The starting design was a helical minibinder of 75 residues, set against a PPC domain-containing protein from Mycoplasma marinum.

Target sequence: MEYKKLNNGSIALKISIGEKIRESLTKLVADEAIKFAKIEGVGAIENVTLGFLQENGEYKTKEFKEELELLSMKGSIAGDGEIHLHVTLGKKDFSVIGGHFFEGEVIGVGEIFITILSDQSILKKQTGKDKFPTWQLK

Starting binder: DKAKRDRAEMRLSIMQRMVDQAKRSGDKSPKTQELIKKGEEFIKMLQEEIKTGKFNEAVQKEIFDFIVKNPPMYN

Predicted starting complex, target first:
């Protein structure tokens, strides 16, 4: 993977053929200590694992081995370094699937924008009836 | 310096999530148990370096390489 820090403090990330998206983003976060950011991306991927959050707080997962267009990736990085990703994916018949993104391998290119929103942490905390930690805004 | 501290604190957070996820998985395999053991060792090293403000580049490199090979997968 390659990345460039831009004049506005954002990062352009290019993920190459054979590289994994979550692995590449984790490397970037660990190297640049990204505290709070927005993630957006496009590309072509395969061997994708998606999840759907169940009522018990566990993910139901499914693996998709076929080649898919990464139509959208939306996500966040919070102050604990957690990378939260959702995607929409295009199939060869132009139908669309999507869900919580666990991992996928780039087969064409992965072009990812990381918009740095703050140099201050937004922590995650499990409160009330939360099934998992969420942003602590207060 | 601030940059070294920020990286070490981020790596500590990532490592804590890696270890917590491995423990919650219930996987008793030797590979997963070794990941937990190594991860806990690295957590202690990171906590000590953050406390003292003395950051060993070889230690940080080893921890970084370990994170890259074992990224946390859960939200």
């Amino acid at each position: 993977m390659e990345y460039k820090k831009l004049n506005n403090g954002s990062i352009a990330l290019k993920i190459s053929i054979g590289e994994k998206i979550r692995e590449s983003l984790t490397k970037l976060v660990a190297d640049e200590a990204i505290k709070f950011a927005k993630i957006e991306g496009v590309g072509a991927i395969e061997n994708v694992t998606l999840g759907f959050l169940q009522e018990n707080g566990e993910y139901k997962t499914k693996e998709f081995k076929e080649e898919l267009e990464l139509l959208s990736m939306k996500g966040s990085i919070a102050g604990d370094g957690e990378i939260h990703l959702h995607v929409t994916l295009g199939k060869k018949d132009f139908s669309v699937i999507g869900g919580h993104f666990f991992e996928g391998e780039v087969i064409g290119v992965g072009e990812i924008f990381i918009t740095i929103l703050s140099d201050q942490s937004i922590l995650k905390k499990q409160t009330g009836k939360d099934k998992f930690p969420t942003w602590q805004l207060k | 310096d601030k940059a070294k501290r920020d990286r070490a604190e981020m790596r500590l957070s990532i490592m804590q999530r890696m270890v917590d996820q491995a423990k919650r998985s219930g996987d008793k395999s030797p590979k997963t148990q070794e990941l937990i053991k190594k991860g806990e060792e690295f957590i202690k090293m990171l906590q000590e370096e953050i406390k003292t403000g003395k950051f060993n580049e070889a230690v940080q490199k080893e921890i970084f390489d370990f994170i890259v090979k074992n990224p946390p997968m859960y939200n």

The binder's first helix lay across target Val29 to Lys35 and the region from Asp80 to Glu82. Its third helix rested on the target helix around Lys27, and its C-terminal tail reached toward Glu103 and His84 of the target. All structures and binding changes described here were computed, and none was checked by measurement.

## Trial 1: Third helix and tail

The substitutions were Phe64→Trp, Tyr74→Asn and Asn75→Arg. Phe64 had packed against target Lys27, Ala30 and Asp31, Asn75 against target His84, and Tyr74 had no lasting partner. Predicted binding was weaker. The variant could not be placed reliably, so crowding by the larger tryptophan was only one possible cause.

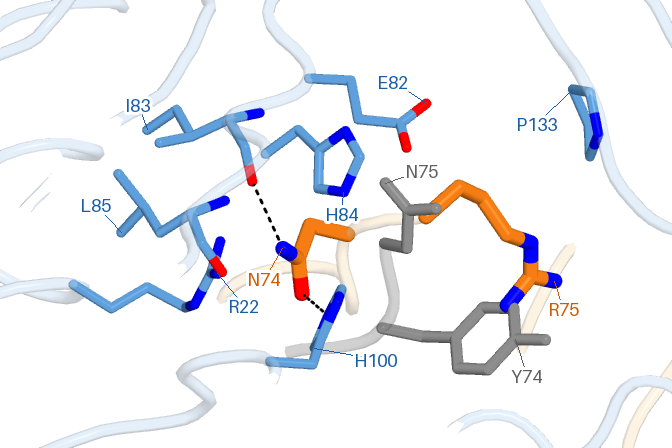
Asn75→Arg and Tyr74→Asn near target Arg22, His84 and His100, with old side chains gray, new ones orange and target residues blue. In every panel, a dashed line is a polar contact in that particular model; some don't hold up in repeat predictions, and the text doesn't count them.

## Trial 2: Positions 14 and 74

Ile14→Val shortened a side chain resting on target Ala30, and Tyr74→Ala removed the unengaged ring. The pair weakened predicted binding. Its placement was uncertain, though valine may have filled the space beside Ala30 less well.

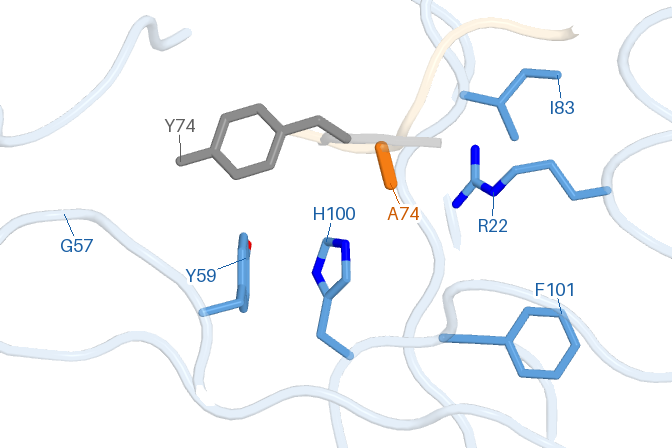
Tyr74→Ala near target Arg22, Tyr59 and His100.

## Trial 3: Positions 9 and 75

Glu9→Lys reversed a charge that grazed target Lys35, while Asn75→Tyr replaced the residue on target His84. Predicted binding was essentially unchanged, and the starting design stayed. Tyr75 packed on target Tyr59 and Phe132, and Tyr74 met target Glu82 and Ile83, but Met73 left target Glu103. The tail seemed to have traded contacts without net benefit.

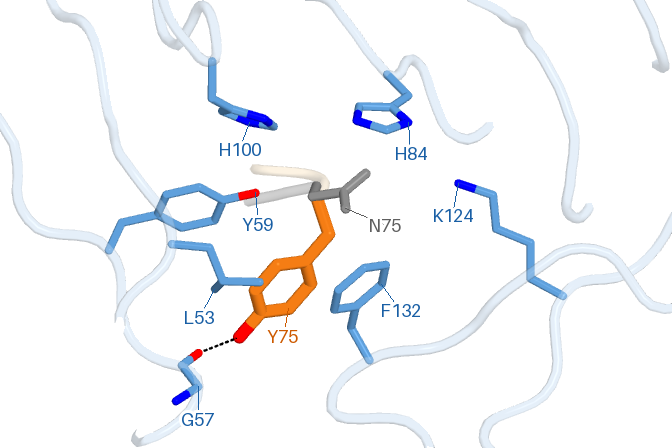
Asn75→Tyr near target Tyr59, His84 and Phe132.

## Trial 4: Positions 6 and 75

Asn75→Tyr, at the His84 contact, was now paired with Asp6→Tyr. Asp6 had formed a salt bridge with target Lys35. Binding was predicted to be much weaker, and no dependable pose emerged. Since Tyr75 had been tolerated alongside Lys9, suspicion fell on position 6, where a bulky neutral ring replaced a complementary charge.

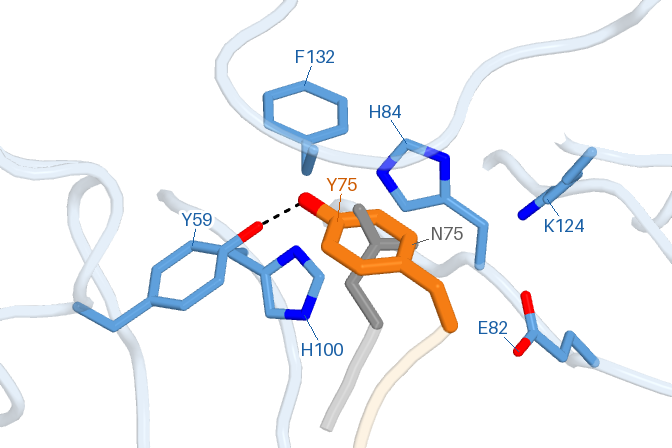
Asn75→Tyr near target Tyr59, Glu82 and His84.

## Trial 5: First helix and tail

This trial combined Arg7→Lys, Pro72→Leu and Asn75→Leu. On the target, Arg7 had leaned on Asp31, Pro72 had brushed Arg22 and Thr26, and Asn75 had met His84. Weaker predicted binding followed. With the binder's position unresolved, contacts offered no explanation.

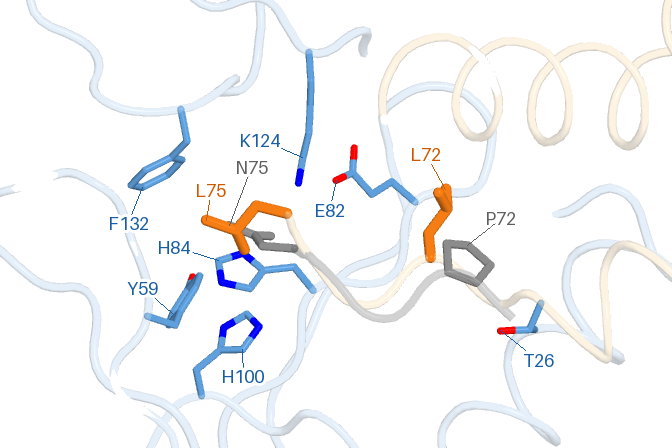
Asn75→Leu and Pro72→Leu near target Thr26, Tyr59 and His84.

## Trial 6: Positions 71 and 74

Pro71→Arg replaced a residue lying on target Glu23 and Thr26, and Tyr74→Met changed one without a steady partner. Predicted binding was stronger, and this became the working design.

Arg71 packed on target Arg22, Glu23 and Thr26 and formed a salt bridge with Glu103, although it sat near the like charge of Lys20. Met74 settled against target Tyr59 and Phe102, aromatic surfaces that suit a flexible nonpolar chain. Binder Arg7 and Arg11 also gained polar bonds to target Asp31. Either substitution could have been responsible.

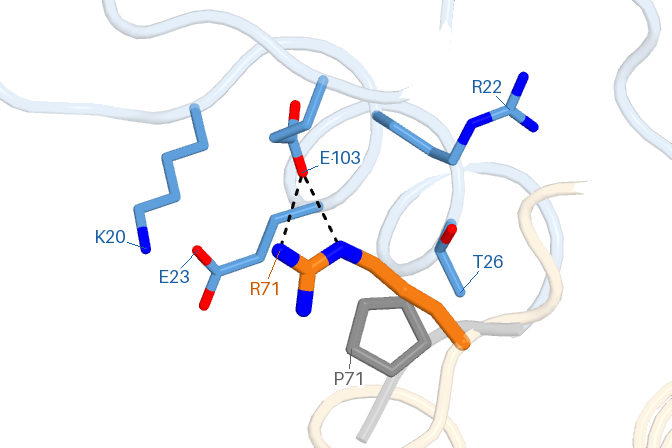
Pro71→Arg among target Lys20, Arg22, Glu23, Thr26 and Glu103.

## Trial 7: Positions 18 and 69

Met18→Ile and Lys69→Ser changed residues with no regular contact with the target. Predicted binding grew stronger, and both were carried forward. Neither new residue engaged the target consistently, but binder Ser13 gained a hydrogen bond to the backbone of target Asp80. The effect may have been indirect, through the seating of the helices.

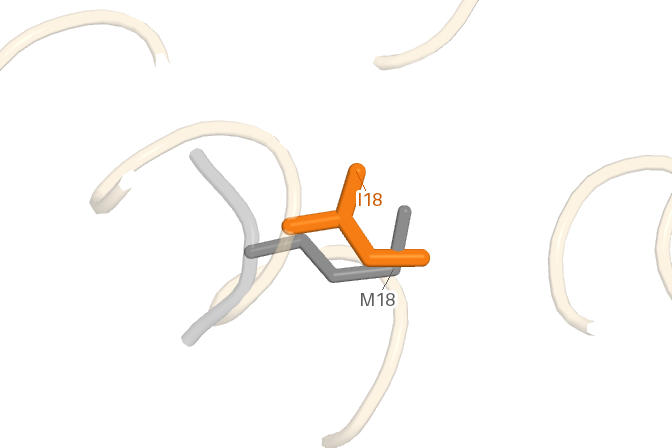
Met18→Ile, with no target residue near enough to be drawn.

## Trial 8: Arginines 7, 11 and 71

The substitutions were Arg7→Lys, Arg11→Val and Arg71→Lys. Arg7 and Arg11 had formed salt bridges with target Asp31 and hydrogen bonds to the backbone of Asp31 and Ala30, respectively. Arg71 had paired with target Glu103. The variant was much weaker in predicted binding.

Lys7 kept its salt bridge but lost the backbone bond, and Val11 only skimmed Ala30. Lys71 lost its packing and its acidic partner while remaining near target Lys20. Arginine's broad guanidinium group can donate hydrogen bonds in several directions, which the replacements probably could not match.

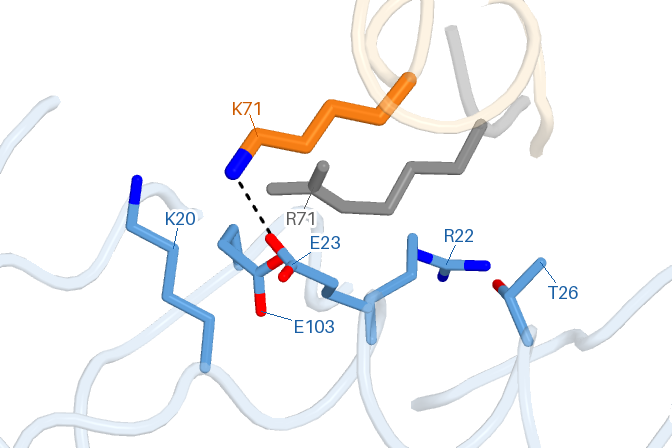
Arg71→Lys near target Lys20, Glu23 and Glu103.

## Trial 9: Positions 52 and 73

Thr52→Ser, away from the interface, came with Met73→Pro. Met73 had packed on target Arg22 and Phe102, with its backbone hydrogen-bonded to His100. Predicted binding became far weaker. Pro73 held none of these contacts, and Met74 left target Tyr59. Proline restricts the backbone and lacks an amide hydrogen, making it the likelier cause.

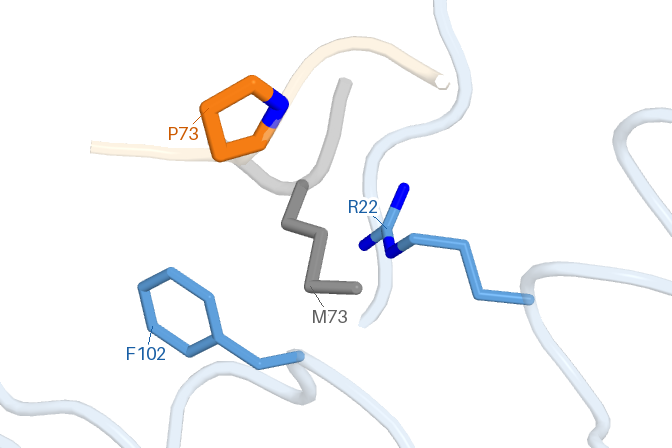
Met73→Pro beside target Arg22 and Phe102.

## Trial 10: Positions 44, 66 and 71

Lys44→Ala and Phe66→Val changed residues without stable target contacts. Arg71→Ala removed the side chain paired with target Glu103 and close to Lys20. Predicted binding was much stronger, and all three entered the working design.

None of the new residues held on to the target. Elsewhere, binder Asp6 regained its salt bridge with target Lys35, Lys61 paired with target Asp31, and Ile14 reached target Gly81, while a few other contacts lapsed. The smaller side chains may have let the binder reseat, perhaps helped by relief of repulsion near Lys20. Evidently the Arg71 salt bridge was dispensable in this combination.

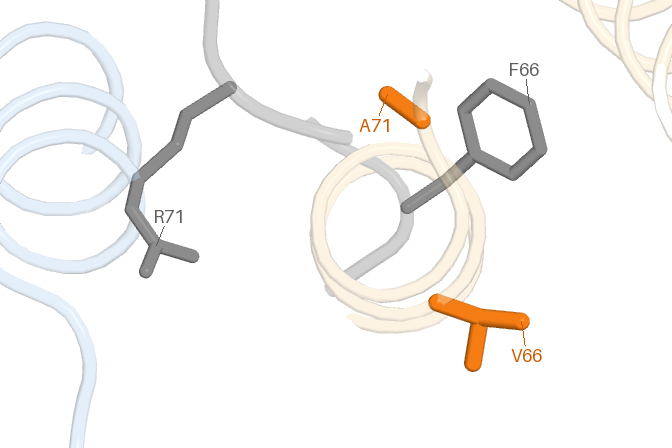
Arg71→Ala and Phe66→Val, with the old binder laid onto the new pose and no target residue close enough to draw.

## Trial 11: Positions 66, 69 and 75

Val66→Phe and Ser69→Lys restored starting residues, alongside Asn75→Gln. Val66 had no steady partner, but Ser69 by now hydrogen-bonded to target Glu23 and Lys27. Asn75 packed on target Phe102 and bonded through its backbone to Arg22 and His100. Together these made predicted binding far weaker.

Lys69 lost the serine's bonds, Gln75 made only glancing contacts, and binder Lys61 parted from target Asp31. A long, positive side chain may be poorly suited beside target Lys27, though its effect was not isolated.

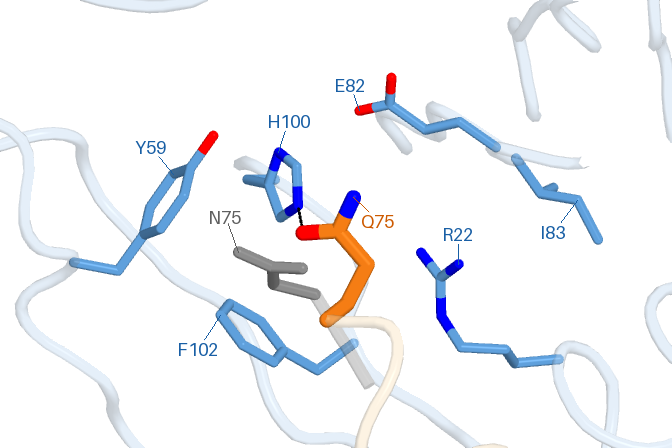
Asn75→Gln near target Arg22, His100 and Phe102.

## Trial 12: Positions 14, 17 and 75

Next came Ile14→Leu, Arg17→Lys and Asn75→Asp. Ile14 had covered target Val29, Ala30 and Gly81, Arg17 had paired with target Asp80, and Asn75 had held the tail at target Arg22 and His100. Much weaker binding was predicted.

Leu14 lost Val29, Lys17 switched its salt bridge to target Glu82, and Asp75 lost the backbone bonds. These chemically conservative changes suggested that exact shape mattered as well as residue class.

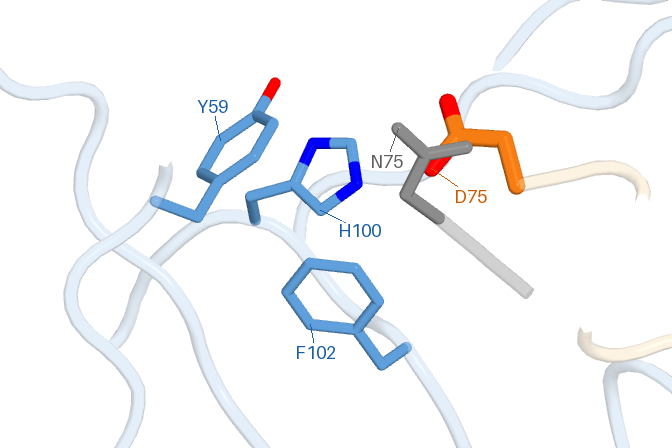
Asn75→Asp near target Tyr59, His100 and Phe102.

## Trial 13: Positions 11 and 65

Arg11→Trp removed a salt bridge to target Asp31. Asp65→Ser replaced a residue that packed on target Lys27 but lay close to the like charge of Asp31. Predicted binding weakened sharply.

Trp11 packed on target Ala30 and bonded to its backbone, and Ser65 bonded to Lys27. However, the binder shifted, losing contacts at Asp6, Ile14 and Phe64. As with Val11, losing the positive charge facing Asp31 may have contributed.

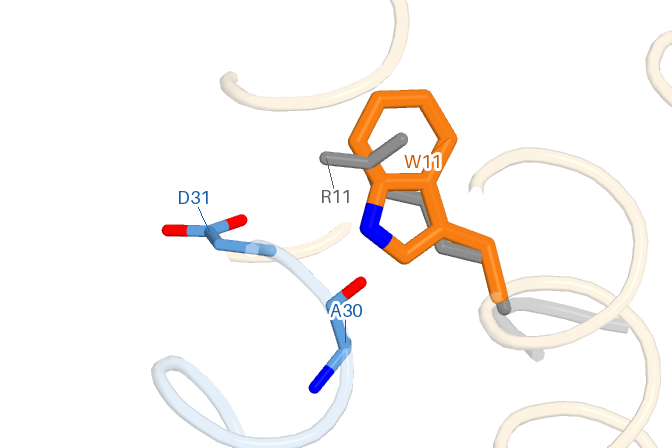
Arg11→Trp beside target Ala30 and Asp31.

## Trial 14: Positions 2 and 10

Lys2→Pro removed a positive charge near target Lys35. Met10→Glu changed a residue nestled among target Val29, Ala33, Lys35 and Gly81. The result was far weaker predicted binding.

Glu10 formed a salt bridge with Lys35, but the pose moved, and both it and Ile14 lost Gly81. Burying a carboxylate against this largely nonpolar patch probably cost more than the new pairing returned, although proline could also have disturbed the helix.

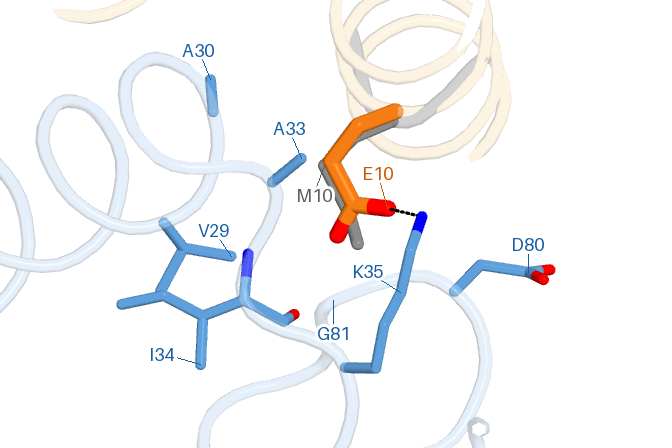
Met10→Glu among target Val29, Ala33, Lys35 and Gly81.

## Trial 15: Arginines 7 and 17

Arg7→Glu altered the residue on target Asp31, and Arg17→Gln the one facing target Asp80 and Glu82. Predicted binding was weaker by a wide margin. No trustworthy arrangement was found, but taking positive charge away from these acidic sites, and adding a negative one, was a plausible cause.

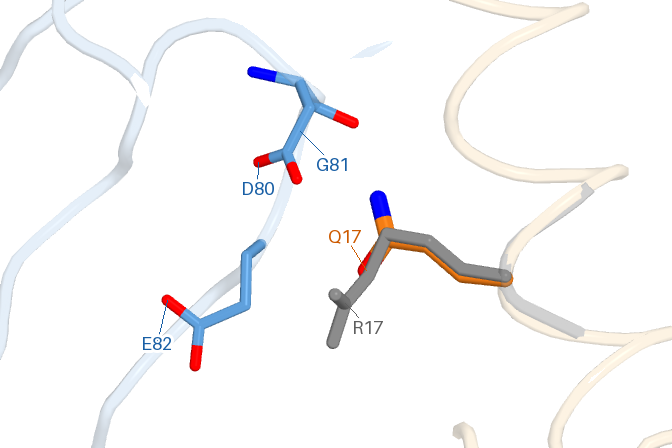
Arg17→Gln near target Asp80, Gly81 and Glu82, with the variant laid onto the earlier design's pose.

## Trial 16: Positions 10, 69 and 74

This trial combined Met10→Tyr, Ser69→Lys and Met74→Phe. Met10 had filled the patch around target Val29, Ser69 had bonded to target Glu23 and Lys27, and Met74 now only brushed target Arg22 and Phe102. Predicted binding was much weaker, and the binder's placement was unclear. A rigid ring may not fit where Met10 lay, and Lys69 had also featured in the weaker variant of trial 11.

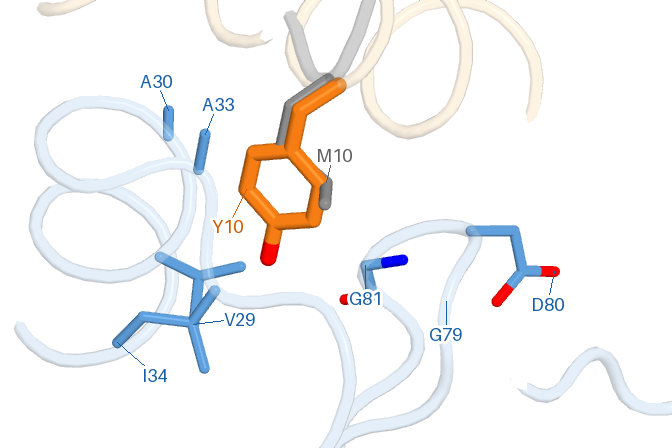
Met10→Tyr near target Val29, Ala33 and Gly81, with the variant laid onto the earlier design's pose.

## The final design and its interface

The best design came from trial 10 and carried Met18→Ile, Lys44→Ala, Phe66→Val, Lys69→Ser, Pro71→Ala and Tyr74→Met. Its predicted binding was far stronger than the starting design's, and its interface was modelled with confidence.

Final binder: DKAKRDRAEMRLSIMQRIVDQAKRSGDKSPKTQELIKKGEEFIAMLQEEIKTGKFNEAVQKEIFDVIVSNAPMMN

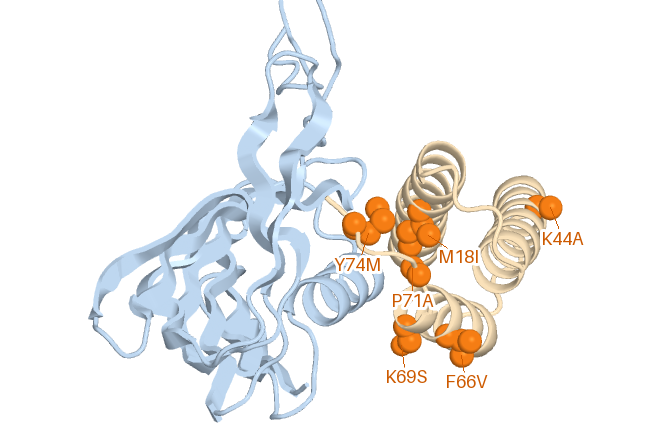
The final complex, with the target pale blue, the binder pale orange and side chains differing from the start as orange spheres.

Because substitutions came in groups, preferences at single positions remained inferences. The predictions favored a nonpolar center, with binder Met10 and Ile14 on the target patch around Val29, Ala30 and Gly81, and Phe64 and Val68 on the target helix around Thr26. Complementary charges surrounded it: binder Asp6 faced target Lys35, Arg7, Arg11 and Lys61 faced Asp31, and Arg17 faced Asp80 and Glu82. Farther along, the predictions favored small residues at binder positions 66, 69 and 71, with Ser69 bonding to target Glu23 and Lys27. Met73 and Asn75 held the tail against target Phe102.

They argued against charge or an aromatic ring at binder position 10, reshaping Ile14, replacing Asp6 or the arginines at 7, 11 and 17, lysine at 69 and proline at 73.